Scientist: The target is a eukaryotic peptidylprolyl isomerase: MGVTVQQITPGNGQTYPKKGQVVVVHYTGTLENGQKFDSSRDRGQPFKFRIGHQEVIKGWDEGVAKMSIGERAILTCSPDYGYGAIGYPGVIPPNAKLIFDVELIKLE

The starting binder is a nanobody: QLQLVESGGGLVQAGGSLRLSCTASGSIIDMGWFRQGPGKEREFVAYIIWSNGNTYYADSVKGRFTISRDNAKNTLYLQMNSLKSEDTAVYYCAASPSILLTSKVWGKGTRVTVSS

Co-folded model of the target and the binder:
């Protein structure tokens, strides 16, 4: 199934993350029932990761790569692009679809 | 770079108690304890969700071990009571700075030996 990217706010439409770049985002993650499980916005600090290196769940490696700088989008990750049948005990149930409100701030 | 430093391990008689500590150098989503006994695979012991304080325990330690945190010191604790010989293991602190990351950050471990 994979990841879908539904744009809320367009980015610059020209600068997209390339494999190996450090991506700087803000995000809020929710389950299908609307329950928030994580947010960089609550921590007050942007989240950084190196894209395309499996440092994050698969839905993010593929989904954030489709966003341009400045874009805000909803990433909907099927379970196999998230935490699958195992989940993340206490936080993500088994076979959960994950919904992320992601803002791509910059590349470093 | 998130770094974890454990302390508190040692030799203790069965029925005794120990308290483990783990200090983190950065922001955390959850932290927990895992252990690896002689000839065994690493197993889950307990963890805590940093934002809401919810705790989770392996069945083998429920009622004997208590996980807790000190947010001001960015420190995780494991109070181990009523220790048994089967609790002998290297205890590892593990943390996630975000659930999105595919791997945890691990400490180097602290040895607990429970003698009969």
């Amino acid at each position: 199934m994979g990841v879908t990217v539904q744009q809320i706010t367009p980015g610059n439409g020209q600068t997209y993350p390339k494999k190996g770049q450090v991506v700087v985002v803000h995000y809020t993650g929710t389950l299908e029932n609307g329950q928030k499980f994580d947010s960089s916005r609550d921590r007050g600090q942007p989240f950084k990761f190196r894209i395309g290196h499996q440092e994050v769940i698969k839905g993010w490696d593929e989904g954030v790569a489709k966003m341009s700088i400045g874009e805000r989008a909803i990433l909907t990750c099927s379970p196999d692009y998230g935490y699958g049948a195992i989940g993340y005990p206490g936080v993500i149930p088994p076979n959960a679809k994950l919904i992320f409100d992601v803002e791509l701030i910059k590349l470093e | 770079q998130l770094q974890l430093v454990e302390s508190g391990g040692g030799l203790v008689q069965a029925g005794g108690s120990l308290r483990l500590s783990c200090t983190a150098s950065g922001s955390i989503i959850d932290m927990g304890w895992f252990r690896q006994g002689p000839g065994k695979e690493r197993e889950f012991v307990a963890y805590i969700i940093w934002s809401n304080g919810n705790t989770y325990y392996a069945d083998s330690v429920k009622g004997r071990f208590t996980i807790s945190r000190d947010n001001a010191k960015n420190t995780l604790y494991l109070q181990m009571n009523s220790l048994k010989s089967e609790d002998t293991a290297v205890y590892y602190c593990a943390a996630s700075p975000s659930i999105l990351l595919t791997s945890k950050v691990w400490g180097k471990g602290t040895r607990v030996t429970v003698s009969s």

Where on the target is the site?

Colleague: It centres on a largely hydrophobic pocket formed by target Y27, F37, F47, V56, I57, W60, Y83 and F100. Around it lie the target's polar D38, R43, Q45, Q54 and E55, and its loop from Y88 to I92. All structures and binding outcomes here are predictions from a modelled interface, not measurements. Mutations are in the nanobody, which is numbered sequentially.

Scientist: Is the L101I mutant worse at binding than the start, our first reference?

Colleague: Yes, it is predicted to be worse. This moves a side-chain branch closer to the backbone in CDR3, the third binding loop. Neither design has a reliable pose, so contacts cannot explain the difference.

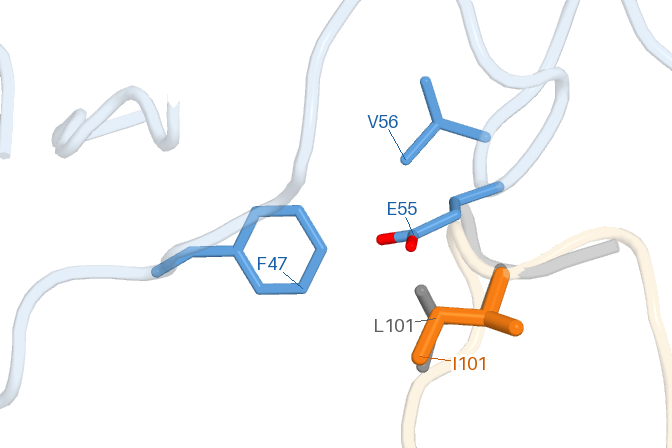
L101I near target F47, E55 and V56, with the old side chain gray, the new one orange and target residues blue. In every panel, a dashed line is a polar contact in that particular model; the description keeps to bonds found in a majority of the models.

Scientist: Assess whether Y47L damages binding.

Colleague: It doesn't; predicted binding is stable. Leucine replaces an aromatic residue in the framework, but the nanobody's placement remains uncertain. The start stays the reference.

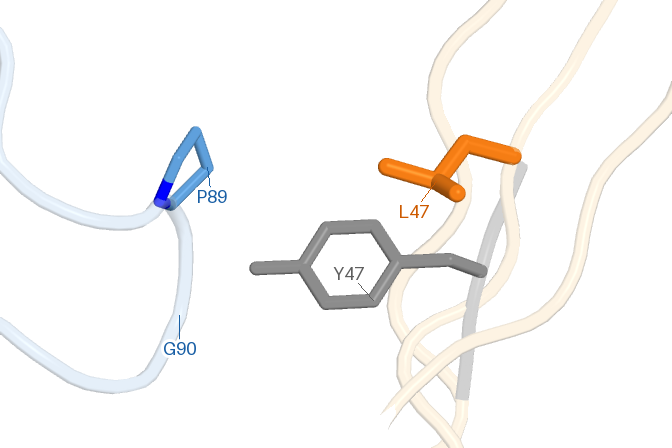
Y47L beside target P89 and G90.

Scientist: What's L100V likely to do to binding?

Colleague: Likely enhance it greatly. With this CDR3 side chain one carbon smaller, a credible pose appears. Binder V100 nestles against target F47, W60 and F100, and its backbone hydrogen-bonds to that of target I57. Valine probably fits a pocket too tight for leucine, letting the backbones meet. This mutant becomes the reference.

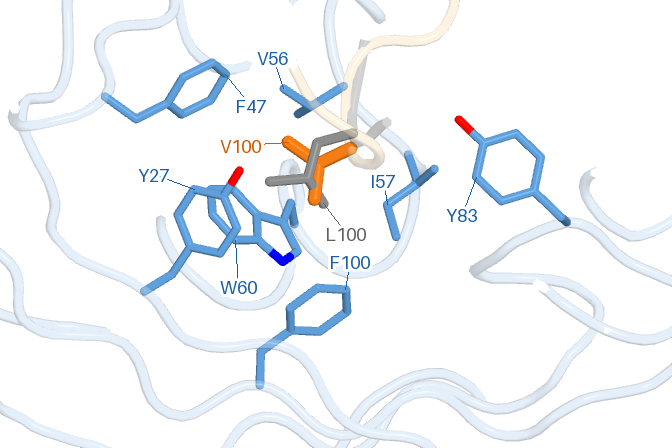
L100V among target F47, I57, W60 and F100.

Scientist: Would you expect I29F to help the binder engage the target?

Colleague: Yes, it should help. In CDR1, isoleucine rests against target D38, while phenylalanine also reaches target Y88 and V91, plausibly bridging the pocket's rim. Binder I99 gains contact with target Y83, and V100 adds packing with target I57 and a backbone hydrogen bond to Y83. Binder S27 loses its packing with target R43, and binder S96 and S98 lose hydrogen bonds to target Y88 and D38, respectively. The reference now carries L100V and I29F.

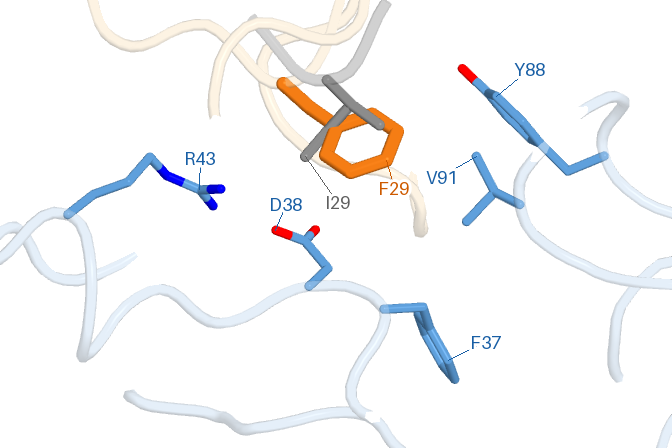
I29F with target D38, Y88 and V91.

Scientist: Is S96A favourable or unfavourable for binding?

Colleague: Neither; it looks neutral in the model. At the base of CDR3, both serine and alanine only graze target Y88, so the hydroxyl seems dispensable. The reference keeps serine.

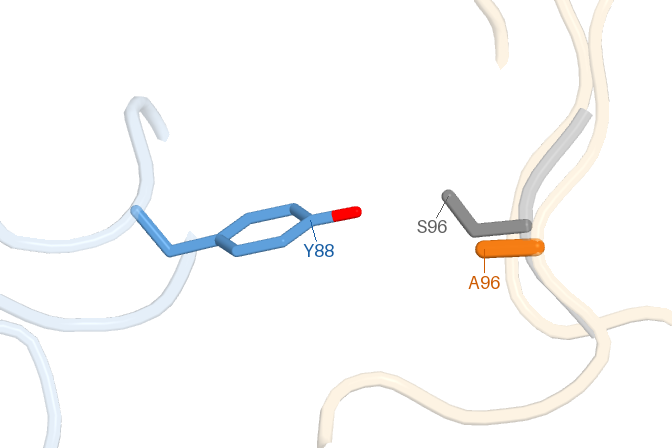
S96A beside target Y88.

Scientist: Consider L101T. Does it raise, lower or preserve binding?

Colleague: It is predicted to preserve it. Threonine keeps leucine's contact with target F47 and adds a backbone hydrogen bond to target Y83. Meanwhile, binder V100 loses its bond to Y83, and I99 loses packing with target Y83 and V91. These shifts may cancel out, and the reference stands.

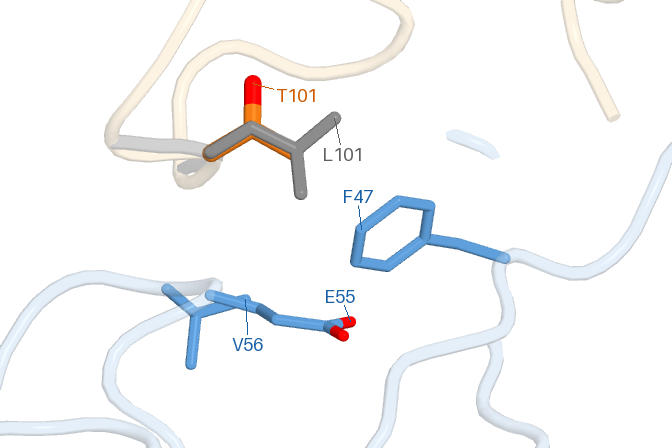
L101T near target F47, E55 and V56.

Scientist: Does F29L bind less well than the reference?

Colleague: Yes, by the prediction. Leucine still meets target Y88 but gives up D38 and V91. Binder V100 loses its I57 packing and Y83 bond, and binder S27 loses a hydrogen bond to target R43. The earlier bonds from binder S96 and S98 return, and binder I49 meets target G90, but these apparently cannot replace the ring.

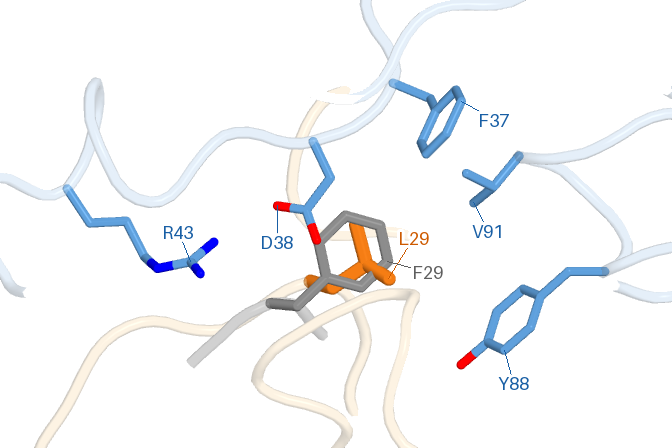
F29L with target D38, Y88 and V91.

Scientist: Assess whether V100R harms binding.

Colleague: It does; predicted binding suffers severely. Valine sits among target F47, V56, I57, W60 and F100, whereas the arginine mutant has no dependable pose. A long, charged side chain presumably cannot fit this greasy pocket or make up for the water it sheds. Valine stays.

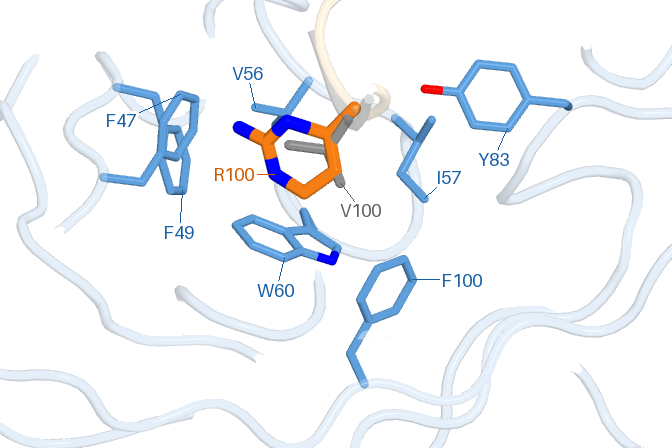
V100R among target F47, V56, I57, W60 and F100.

Scientist: What's the likely effect of Y47F?

Colleague: Likely nothing. Binder Y47 hydrogen-bonds to the backbone of target P89, while phenylalanine, lacking the hydroxyl, leans against that proline instead. The trade seems even, and the reference is unchanged.

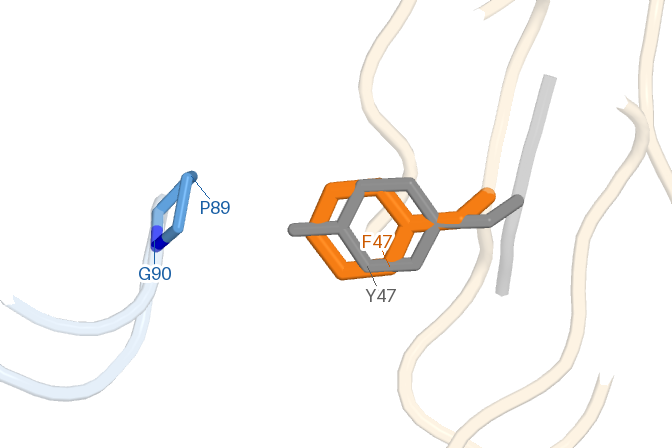
Y47F beside target P89 and G90.

Scientist: Would you expect F29V to help?

Colleague: No, it should hinder engagement. Valine only brushes target D38 and misses Y88 and V91. Binder S96, S98 and L101 gain hydrogen bonds, but S27 loses its bond, and I99 and V100 lose some packing. Isoleucine, leucine and valine all trail phenylalanine, suggesting that this position needs the ring's reach and flat surface.

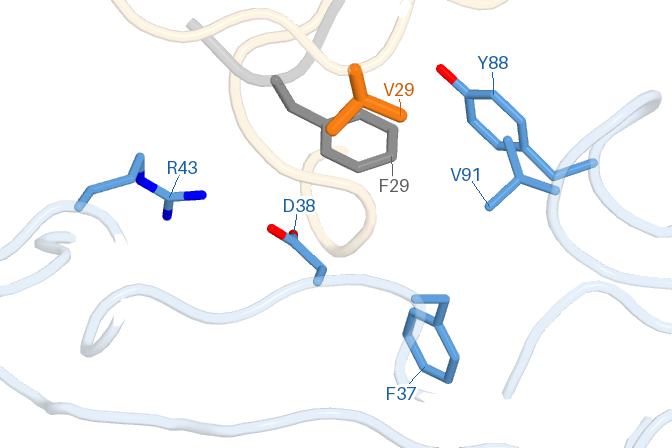
F29V with target D38, Y88 and V91.

Scientist: State whether Y56D is favourable or unfavourable.

Colleague: Neither; the computed effect is neutral. Binder Y56, at the edge of CDR2, lies against target G90, while aspartate finds no lasting partner. Binder V100 also loses its bond to target Y83. Neither contact appears essential, though the reference keeps tyrosine.

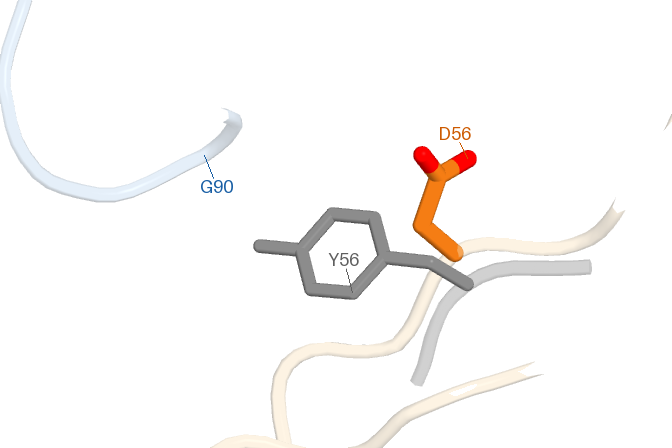
Y56D beside target G90.

Scientist: Consider S98I. Does binding rise, fall or hold?

Colleague: It is expected to fall. In CDR3, serine hydrogen-bonds to target Y27 and touches target F47. Isoleucine contacts both but cannot form that bond. Binder V100 also loses contact with F47, and binder S27 its bond to target R43. The missing hydroxyl and added bulk may both matter, and serine stays.

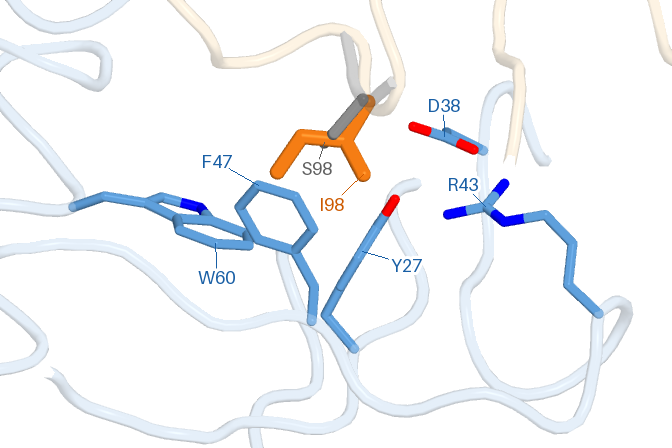
S98I near target Y27, R43 and F47.

Scientist: Is the T102G mutant worse than the reference?

Colleague: Yes, it is modelled as worse. This CDR3 threonine hydrogen-bonds to the backbone of target Q54 and E55 and fits against E55 and V56. Glycine retains only the backbone-to-backbone bond with E55. The lost side-chain contacts probably explain the drop, perhaps along with a floppier loop.

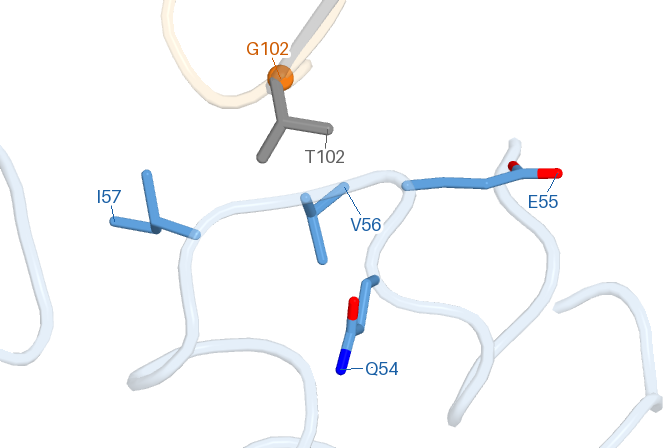
T102G alongside target Q54, E55 and V56.

Scientist: Does L101D damage binding?

Colleague: It doesn't; computed binding holds steady. Aspartate trades leucine's packing against target F47 for glancing contacts with F47, E55, V56 and Y83. Binder T102 shifts its packing from target E55 to I57, and V100 loses its Y83 bond. Tolerance of a charge suggests a partly exposed position. The reference keeps leucine.

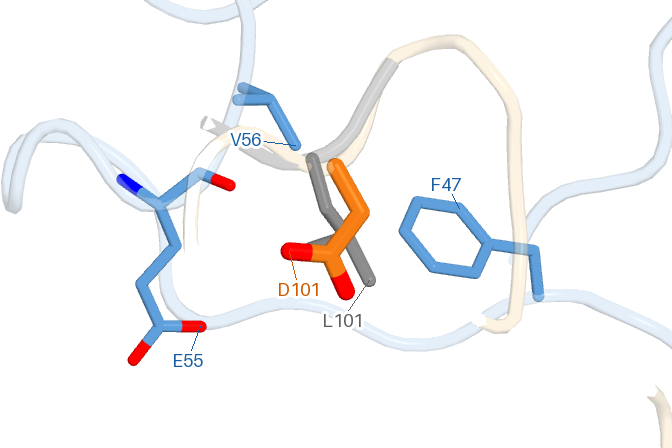
L101D near target F47, E55 and V56.

Scientist: What's I99L likely to do?

Colleague: Likely diminish binding. Both isomers contact target F37, D38, Y83, Y88 and I92, and bond through their backbone to D38 and Y83, but leucine misses V91. Binder V100 loses its Y83 bond, and S27 switches from target R43 to Q45. Since the V100 bond also disappears in neutral mutants, isoleucine's shape is the likelier explanation. Isoleucine stays.

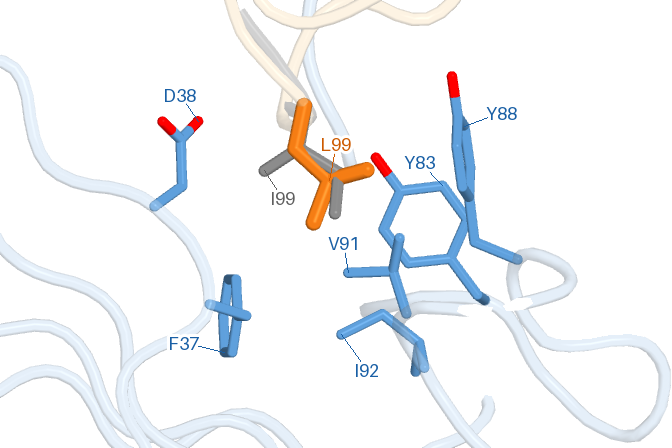
I99L among target F37, D38, Y83, Y88, V91 and I92.

Scientist: Would you expect S96K to help engagement?

Colleague: Yes, it should. Where serine only skims target Y88, lysine lies against it. Its long chain and positive charge may both suit an aromatic ring, which would fit with short alanine making no difference. Binder S27 loses its R43 bond and I99 its Y83 packing, yet this mutant becomes the reference.

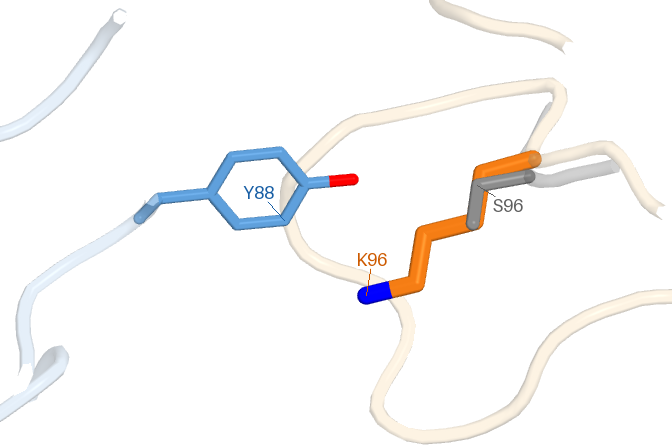
S96K beside target Y88.

Scientist: Which design is best overall?

Colleague: The one combining I29F, S96K and L100V. It is predicted to bind far better than the start, with moderate confidence in the modelled interface. Its sequence is: QLQLVESGGGLVQAGGSLRLSCTASGSIFDMGWFRQGPGKEREFVAYIIWSNGNTYYADSVKGRFTISRDNAKNTLYLQMNSLKSEDTAVYYCAAKPSIVLTSKVWGKGTRVTVSS

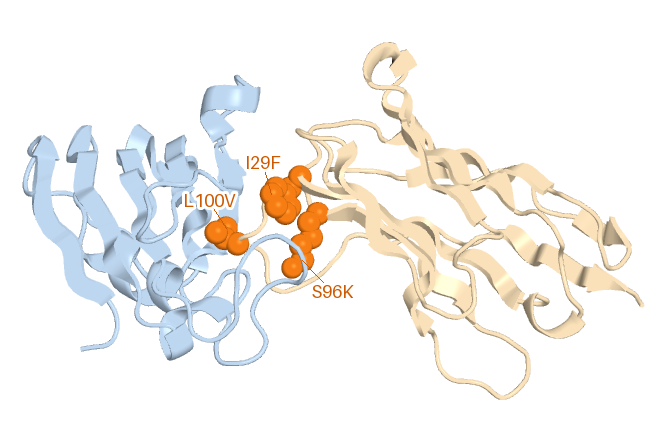
The whole final complex, with the target pale blue, the binder pale orange and the side chains changed by I29F, S96K and L100V as orange spheres.

Scientist: So what does this target want from a binder?

Colleague: The predictions favour a CDR3 that fits the pocket closely: compact, hydrophobic valine at binder position 100 and isoleucine at 99, both anchored by backbone hydrogen bonds. Small hydroxyl-bearing residues flank them, with S98 bonding to target Y27 and T102 to the backbone of target Q54 and E55. At the rim, they favour an aromatic ring at binder position 29 and lysine at 96, both against target Y88.

Binder positions 47 and 56 look more forgiving. Position 101 accepts threonine or aspartate, although isoleucine fares worse in the starting design. The predictions argue against leucine or arginine at 100, smaller aliphatic residues at 29, isoleucine at 98, leucine at 99 and glycine at 102.